# Fitting an antibody to a Ruminococcus thioredoxin

An exposed tryptophan, patches of greasy side chains and charges of both signs shared one site on this thioredoxin family protein from Ruminococcus. A binder had to cover the nonpolar surface without stranding the polar groups around it.

The target: MLLLPVIEIRGNSKEIFNNKDLYIVDFYASWCNPCKILLPTIEEVGRKENITIYKCNIDDNTELTKNFHIMSVPTLVFVKDGQEMKRLSGVHSKDEILTEYYSLRDSEL

The starting antibody Fv: VH: EVQLQQSGTVLARPGASVKMSCKASGYTFTNYAMHWVKQRPGQGLEWIGTISPRSGVTSYNQKFKGKAKLTAVTSASTAYMEVSSLTNEDSAVYYCTRGGYYGDGLEDYWGQGTSVTVSS VL: DVLMTQTPLSLPVSLGDQASISCRSSQSLSYENVNDGLEWYLQKPGQSPKLLIYKISNRYSGVPDRFSGSGSGTDFTLKISRVEAEDLGVYYCFQNLLTYTFGGGTKLEIK

This is the structural model for those sequences.
């Protein structure tokens, strides 16, 4: 399926928990310039690797942000079957993100 | 007019904690992040961290993780910073600022600074 | 963390001179989808810092046009075409792209 896999979350939507596959949540803020540097990498990971990435503005999704216990931005949270598997804080390269993603996808547990 | 009014001078002993305040007025407090900056006597400026008053989410300089704690009380339009386990290295002027251009901001507002002196 | 290195540390001048202050970052600050976040501040004695230049070269409101900023990548410069007494103080560069880092400061002072 060749869709736009980078999806903005609005209004504390919990629809992301209906997705049982492995996906990434990108927690960011408009005041966070490192988050803007990460954005091209997020778009490339999503588009070229067909990985679902949800973008979550922490100031527009305060309940969801609290539920994930987000303490800093940017933060990438890797989620499978509704459960957090790993998180990465700060700016990361495409290769670093993909290494974590495929490690988790290929894990038997 | 936008104002950031900081709490007064603190004299503290090593090992104690200090909590200082930055009261904002003249704008919608929850619409802007608040930054904290340290300046030791005769030294340059160091960014400590940033807090979003709306979400409570922070971003810290790694050097200050565990040393500084940023909070905000939106009903009082006040940001706070607590500095713990004080040593002589913590003697400084501390600024709150809604300043500089980061993201889409074009406004530059700084508090007057809070002086902290740690003495044995 | 991105290290911001300013030179010189002290810059003695006569009034009316041109002054030039250099700032070098340990990593490039040039990113294709982000406005460059290199800023310059002036701190006069007994005052909090004040913004002079944002996005490398844009003067903040009320800043005289004798101040100009330039640069890209890792190398940035602030120039003052004719130094006046009100320009004396400590100048800081600041990057807001890869966390937030100030340079060590450059003191502009009279010879």
């Amino acid at each position: 399926m060749l869709l736009l896999p980078v999806i903005e979350i609005r209004g504390n939507s919990k629809e992301i928990f209906n997705n049982k596959d492995l996906y990434i949540v990108d927690f960011y803020a408009s005041w966070c310039n490192p988050c803007k540097i990460l954005l091209p990498t997020i778009e490339e990971v999503g588009r070229k690797e067909n990985i679902t990435i949800y973008k979550c503005n922490i100031d527009d999704n305060t309940e969801l942000t609290k539920n994930f216990h987000i303490m800093s931005v940017p933060t990438l949270v890797f989620v499978k079957d509704g459960q957090e598997m790993k998180r990465l804080s700060g700016v990361h390269s495409k290769d670093e993100i993909l290494t974590e993603y495929y490690s988790l996808r290929d894990s038997e547990l | 007019e936008v104002q950031l009014q900081q709490s007064g001078t603190v004299l503290a002993r090593p090992g104690a904690s200090v909590k200082m305040s930055c009261k904002a007025s003249g704008y919608t407090f929850t619409n802007y992040a608040m930054h904290w900056v340290k300046q030791r006597p005769g030294q340059g400026l160091e960014w400590i961290g940033t807090i979003s008053p709306r979400s409570g989410v922070t971003s810290y300089n790694q050097k200050f993780k565990g040393k500084a704690k940023l909070t905000a009380v939106t009903s009082a339009s006040t940001a706070y910073m607590e500095v713990s386990s004080l040593t002589n290295e913590d003697s400084a002027v501390y600024y709150c600022t809604r300043g500089g251009y980061y993201g889409d901001g074009l406004e530059d507002y700084w508090g007057q600074g809070t002086s902290v002196t740690v003495s044995s | 963390d991105v290290l911001m290195t300013q030179t010189p540390l002290s810059l003695p001048v006569s009034l009316g001179d041109q002054a030039s202050i250099s700032c070098r970052s340990s990593q490039s600050l040039s990113y294709e989808n982000v406005n460059d976040g290199l800023e310059w501040y002036l701190q006069k004695p007994g005052q909090s810092p004040k913004l002079l230049i944002y996005k490398i070269s844009n003067r903040y409101s009320g800043v005289p046009d004798r101040f100009s900023g330039s640069g890209s990548g890792t190398d940035f410069t602030l120039k003052i075409s004719r130094v006046e007494a009100e320009d004396l103080g400590v100048y800081y560069c600041f990057q807001n792209l890869l966390t937030y880092t100030f340079g060590g400061g450059t003191k502009l002072e009279i010879k």

All structures and binding outcomes here were predicted from models, and none was measured. Numbering runs sequentially along each chain. HC and LC mark the antibody's heavy and light chains, and unmarked residues belong to the target. Each trial was compared with the template, the best design up to that point.

## HC Ser52→Arg and LC Asn33→Tyr

With HC Ser52→Arg and LC Asn33→Tyr, predicted binding fell sharply. In CDR-H2, the serine had rested against Trp31 and hydrogen-bonded to Asp59, while the CDR-L1 asparagine had no steady partner. The variant could not be placed reliably, perhaps because arginine was too long for the serine's niche.

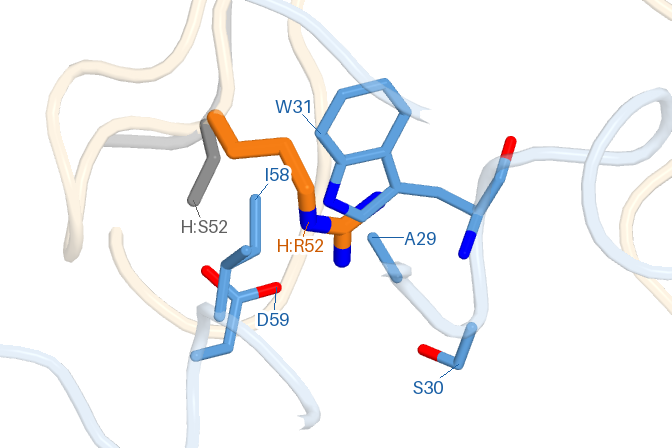
HC Ser52→Arg overlaid on the earlier pose near Trp31 and Asp59, with the old side chain gray, the new one orange and target residues blue. Dashes in these pictures mark polar contacts in a single prediction; only those that persist from model to model count as bonds in the text.

## HC Val57→Phe and HC Glu107→Phe

Once HC Val57→Phe and HC Glu107→Phe were made, binding was expected to increase greatly, and this became the template. The CDR-H2 valine had touched Ile58, Ser72 and Val73. The ring left Val73 but spread across Trp31, Ile58, Thr65, Ile70, Met71 and Ser72, plausibly filling this largely nonpolar patch better. HC position 107, in CDR-H3, made no steady contact either way, though an indirect effect remained possible.

The pose also shifted. HC Ser59 gained a hydrogen bond to the Met71 backbone and LC Tyr31 reached Leu38, while LC Tyr100 lost its bond to the Trp31 backbone.

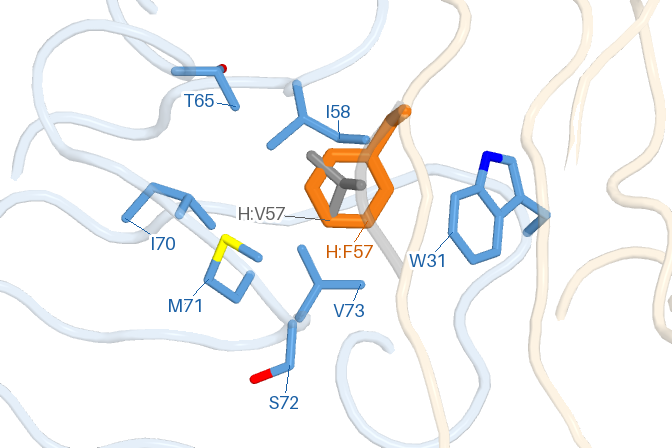
HC Val57→Phe among Trp31, Ile58, Ile70 and Met71.

## HC Ser52→Lys and HC Phe57→Val

Computed for HC Ser52→Lys with HC Phe57→Val: much weaker binding. No dependable pose emerged. Lysine might have complemented Asp59, but crowding beside Trp31, the missing ring, or both probably outweighed that.

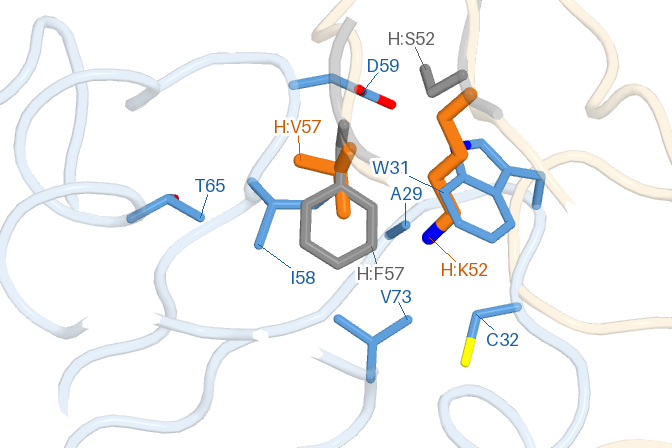
HC Ser52→Lys and HC Phe57→Val overlaid on the earlier pose near Trp31, Ile58 and Asp59.

## HC Phe57→Val and LC Leu97→Phe

Pairing HC Phe57→Val with LC Leu97→Phe had a large predicted cost for complex formation. The CDR-L3 leucine had lain against Ile37 and Val91. The model settled on no clear arrangement, so the effect of adding one ring could not be separated from that of removing the other.

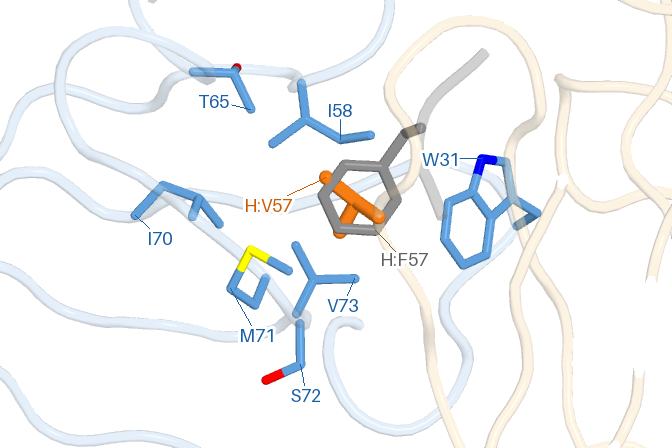
HC Phe57→Val beside Trp31, Ile58 and Ile70.

## HC Ser52→His and LC Gly37→His

HC Ser52→His and LC Gly37→His were predicted to render the binder far less potent. The CDR-L1 glycine had only grazed Asn33, and the variant's position was uncertain. Histidine, like arginine and lysine, may have been too large between Trp31 and Asp59.

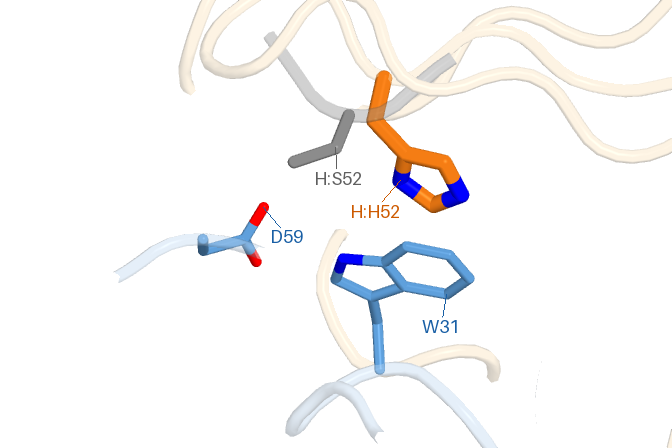
HC Ser52→His beside Trp31 and Asp59.

## LC Asp36→Thr and LC Asn96→Gln

With LC Asp36→Thr and LC Asn96→Gln, predicted binding went up, and both swaps joined the template. In CDR-L1, threonine kept the aspartate's contact with Ile37 but gave up a salt bridge to Lys36. In CDR-L3, glutamine leaned on Asn33 where asparagine had hydrogen-bonded to it. Losing polar bonds did not explain the gain, although an uncharged threonine may have been a better neighbor for greasy Ile37.

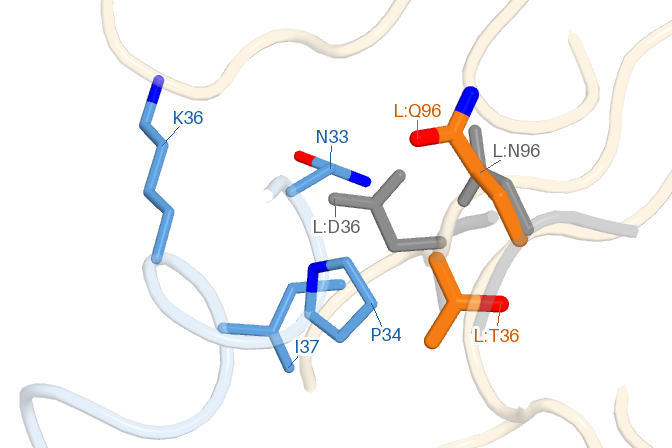
LC Asp36→Thr and LC Asn96→Gln near Asn33, Lys36 and Ile37.

## HC Gly100→Val and LC Tyr31→His

Once HC Gly100→Val and LC Tyr31→His were introduced, binding was expected to decrease. The CDR-L1 tyrosine had covered Ile37, Leu38, Val91 and His92, hydrogen-bonding to Thr41 and the His92 backbone. Histidine kept only the packing against Val91 and His92, suggesting it lacked the reach. The CDR-H3 valine, like the glycine, merely brushed the target.

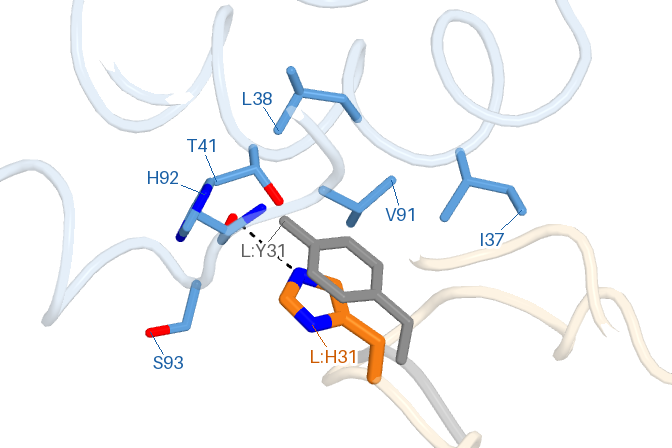
LC Tyr31→His near Ile37, Thr41, Val91 and His92.

## HC Phe57→His and HC Gly103→Gln

Computed for HC Phe57→His with HC Gly103→Gln: far weaker binding. The complex had no reliable geometry. A smaller, polar ring probably suited the Ile58 and Ile70 patch poorly, and glutamine may have disturbed the backbone hydrogen bond between the CDR-H3 glycine and Ser30.

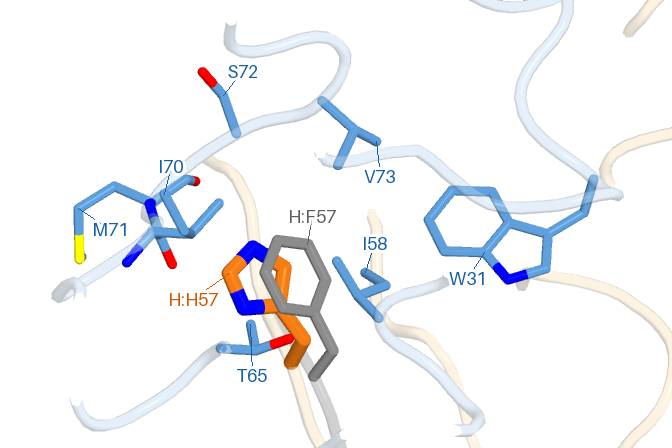
HC Phe57→His beside Trp31, Ile58 and Ile70.

## HC Thr58→Pro and LC Leu98→Phe

For HC Thr58→Pro with LC Leu98→Phe, the modeled consequence was a large loss of binding. The CDR-L3 ring met Val91 more fully than leucine had, and proline, like threonine, only skimmed Met71. However, HC Ser59 lost its bond to the Met71 backbone, where HC Tyr60 gained one, and LC Glu32 lost its bond to the Lys94 backbone. Proline may have distorted CDR-H2, but these trades did not clearly explain so large a drop.

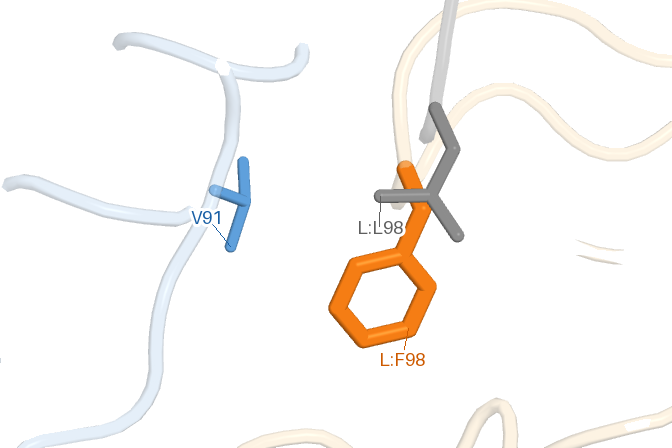
LC Leu98→Phe beside Val91.

## HC Ser55→Gln and HC Tyr102→Gln

HC Ser55→Gln and HC Tyr102→Gln left the binder much less potent in the predictions. In CDR-H2, glutamine touched Asp59 and Thr62 but lacked serine's hydrogen bond to Asp59, so a short donor seemed to fit better. The CDR-H3 swap also removed a faint contact with Ser30.

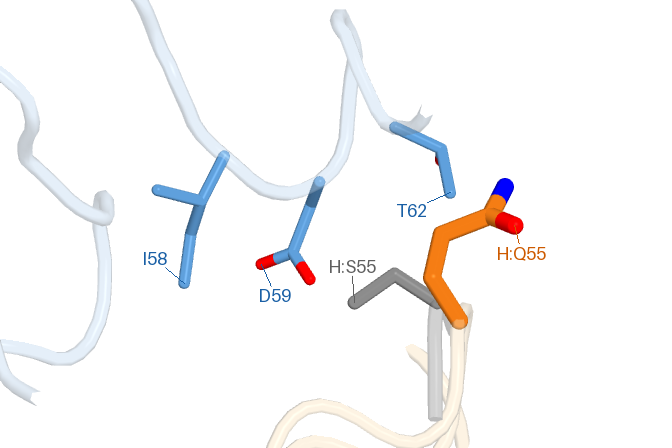
HC Ser55→Gln near Asp59 and Thr62.

## HC Thr58→Pro and LC Gly37→Ser

With HC Thr58→Pro and LC Gly37→Ser, predicted binding dropped steeply. The threonine had hardly met Met71 and the glycine had no steady contact, yet the variant found no convincing pose. Loop shape was a possible cause, since proline restricts a backbone and glycine frees it.

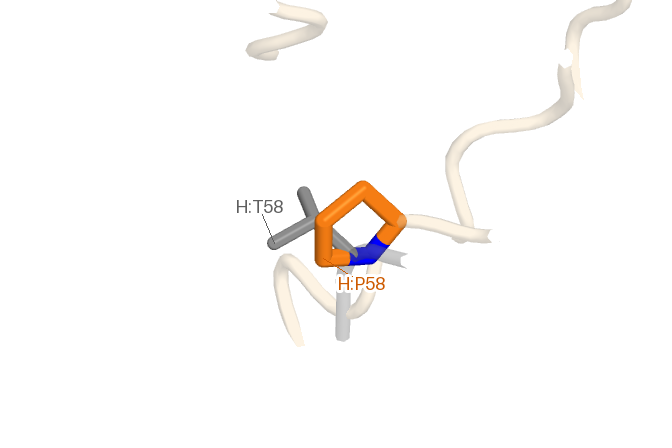
HC Thr58→Pro, with no target residue close enough to draw.

## HC Gly105→Pro and LC Tyr31→Arg

Once HC Gly105→Pro and LC Tyr31→Arg were in place, binding was expected to decline. Arginine touched Val91 and bonded to its backbone but abandoned Ile37, Leu38, Thr41 and His92. The CDR-H3 proline lost glycine's glancing contacts with Trp31 and Asn33. New contacts elsewhere, including a backbone bond from LC Leu97 to Val91, apparently did not compensate.

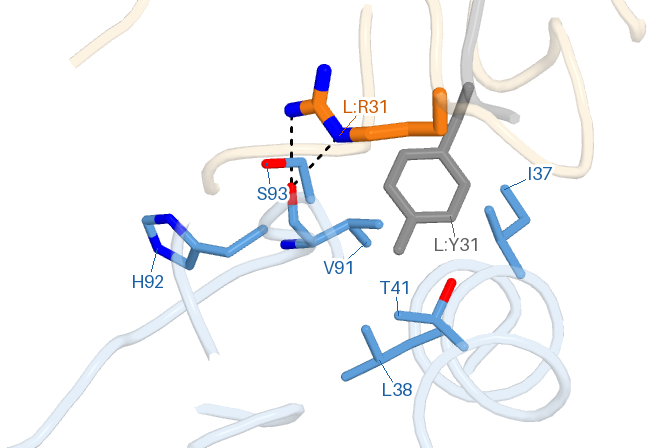
LC Tyr31→Arg near Ile37, Thr41 and Val91.

## HC Arg54→Gly and LC Tyr31→His

Computed for HC Arg54→Gly with LC Tyr31→His: greatly weakened binding. The CDR-H2 arginine had lain against Asp59 and formed a salt bridge with Asp60, which glycine could not do. The pose became uncertain, perhaps because both chains lost a hold at once.

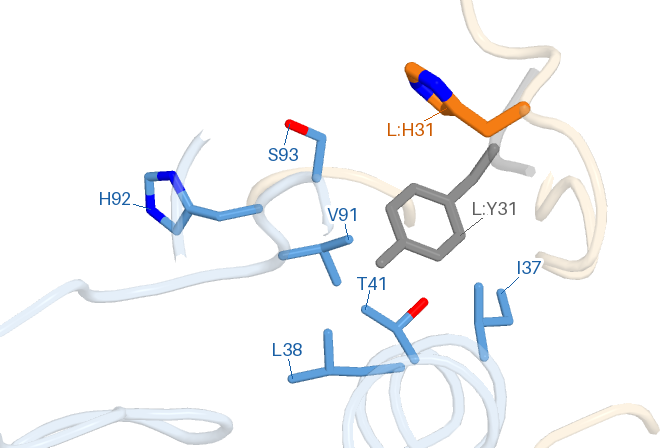
LC Tyr31→His overlaid on the earlier pose near Ile37, Thr41 and His92.

## HC Arg54→Met and HC Ser55→Gln

The predicted effect of HC Arg54→Met with HC Ser55→Gln on complex formation was a heavy loss. No trustworthy pose was found. Methionine offered length without charge, and glutamine replaced a short hydroxyl side chain, probably leaving Asp59 and Asp60 poorly matched.

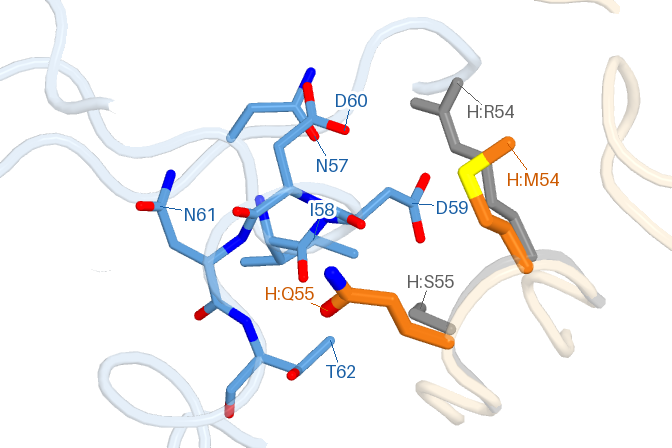
HC Arg54→Met and HC Ser55→Gln overlaid on the earlier pose near Asp59 and Asp60.

## HC Ser59→Gly and HC Gly103→Thr

HC Ser59→Gly and HC Gly103→Thr were expected to make the binder less potent. Each position lost a hydrogen bond to the target's backbone, the first to Met71 and the second to Ser30. HC Tyr101 picked up Lys36, which seemingly fell short of replacing them.

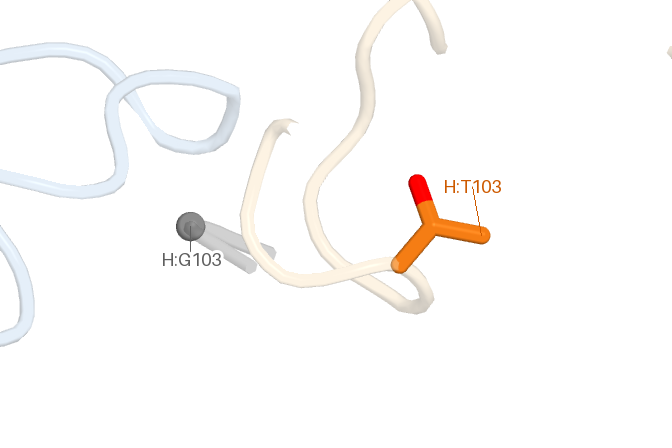
HC Gly103→Thr, with the old binder overlaid on the new pose and no target residue close enough to draw.

## HC Phe57→Val and LC Tyr31→His

With HC Phe57→Val and LC Tyr31→His, predicted binding went far down. The pose shifted, valine returned to Ile58, Ser72 and Val73, and histidine held no steady contact. The backbone bonds to Met71 and Lys94 disappeared, although LC Tyr100 regained Trp31. The original rings may therefore have helped set the whole binder's orientation.

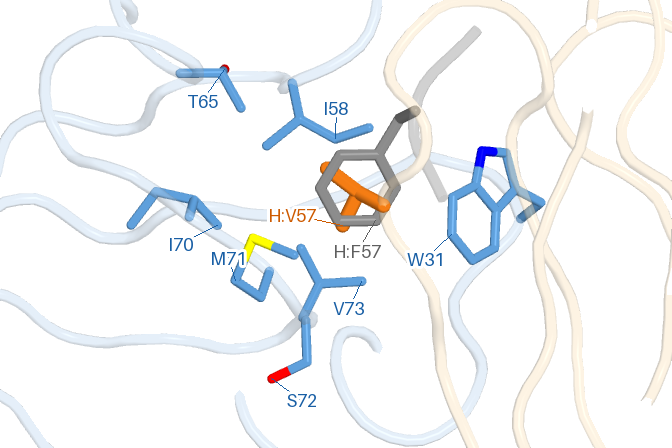
HC Phe57→Val near Ile58, Ser72 and Val73.

## HC Arg54→Gln and LC Glu32→Asp

Once HC Arg54→Gln and LC Glu32→Asp were combined, binding was expected to weaken. Glutamine stayed against Asp59 but lost the Asp60 salt bridge. The shorter CDR-L1 acid kept its bond to the Lys94 backbone, touched Ser93 and bonded to Thr41, while LC Tyr31 lost Thr41, Ile37 and Leu38. Either the missing charge or the displaced tyrosine could have been responsible.

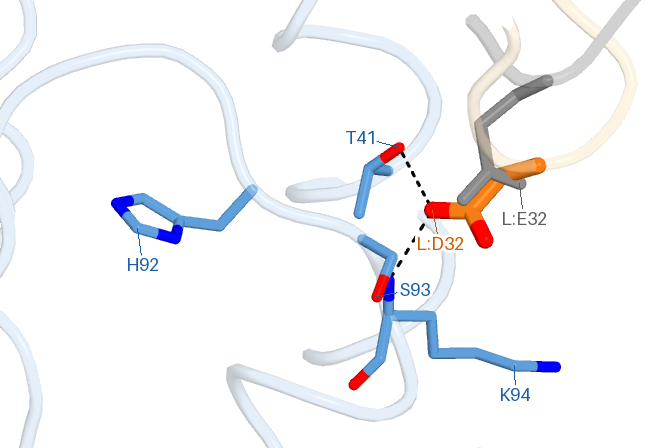
LC Glu32→Asp near Thr41, Ser93 and Lys94.

## The final design

The best design carried HC Val57→Phe, HC Glu107→Phe, LC Asp36→Thr and LC Asn96→Gln. It was predicted to bind far better than the start, with moderate confidence in the modeled interface.

Its sequence: VH: EVQLQQSGTVLARPGASVKMSCKASGYTFTNYAMHWVKQRPGQGLEWIGTISPRSGFTSYNQKFKGKAKLTAVTSASTAYMEVSSLTNEDSAVYYCTRGGYYGDGLFDYWGQGTSVTVSS VL: DVLMTQTPLSLPVSLGDQASISCRSSQSLSYENVNTGLEWYLQKPGQSPKLLIYKISNRYSGVPDRFSGSGSGTDFTLKISRVEAEDLGVYYCFQQLLTYTFGGGTKLEIK

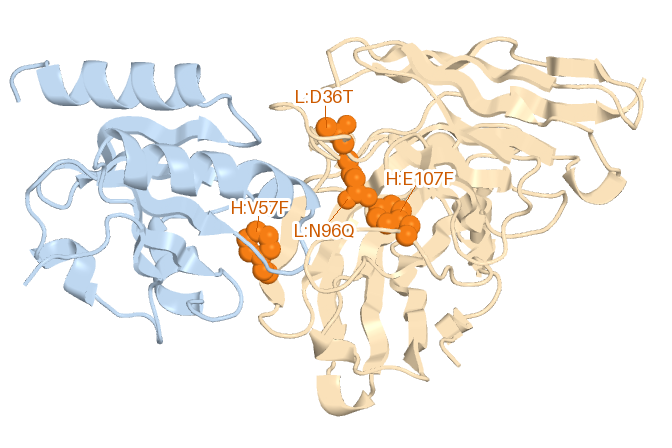
The final complex, with the target pale blue, the binder pale orange and side chains that differ from the start as orange spheres.

## What this target wants

Because swaps came in pairs, the preference at any one position remained an inference. The predictions favored an aromatic residue on each chain: HC Phe57 over the nonpolar patch around Trp31, Ile58 and Ile70, and LC Tyr31 spanning Ile37 to His92 while bonding to Thr41.

Around Asp59 and Asp60, they favored short hydroxyl side chains at HC 52 and 55 and a positive charge at HC 54. HC Ser59 and HC Gly103 supplied bonds to the target's backbone. Near Ile37 and Asn33, the neutral pair LC Thr36 and LC Gln96 was preferred, even without the Lys36 salt bridge.

The predictions argued against bulk at HC 52 or 55, proline at HC 58, replacing the CDR-H3 glycines or LC Gly37, and trading either anchoring ring for a smaller or charged side chain.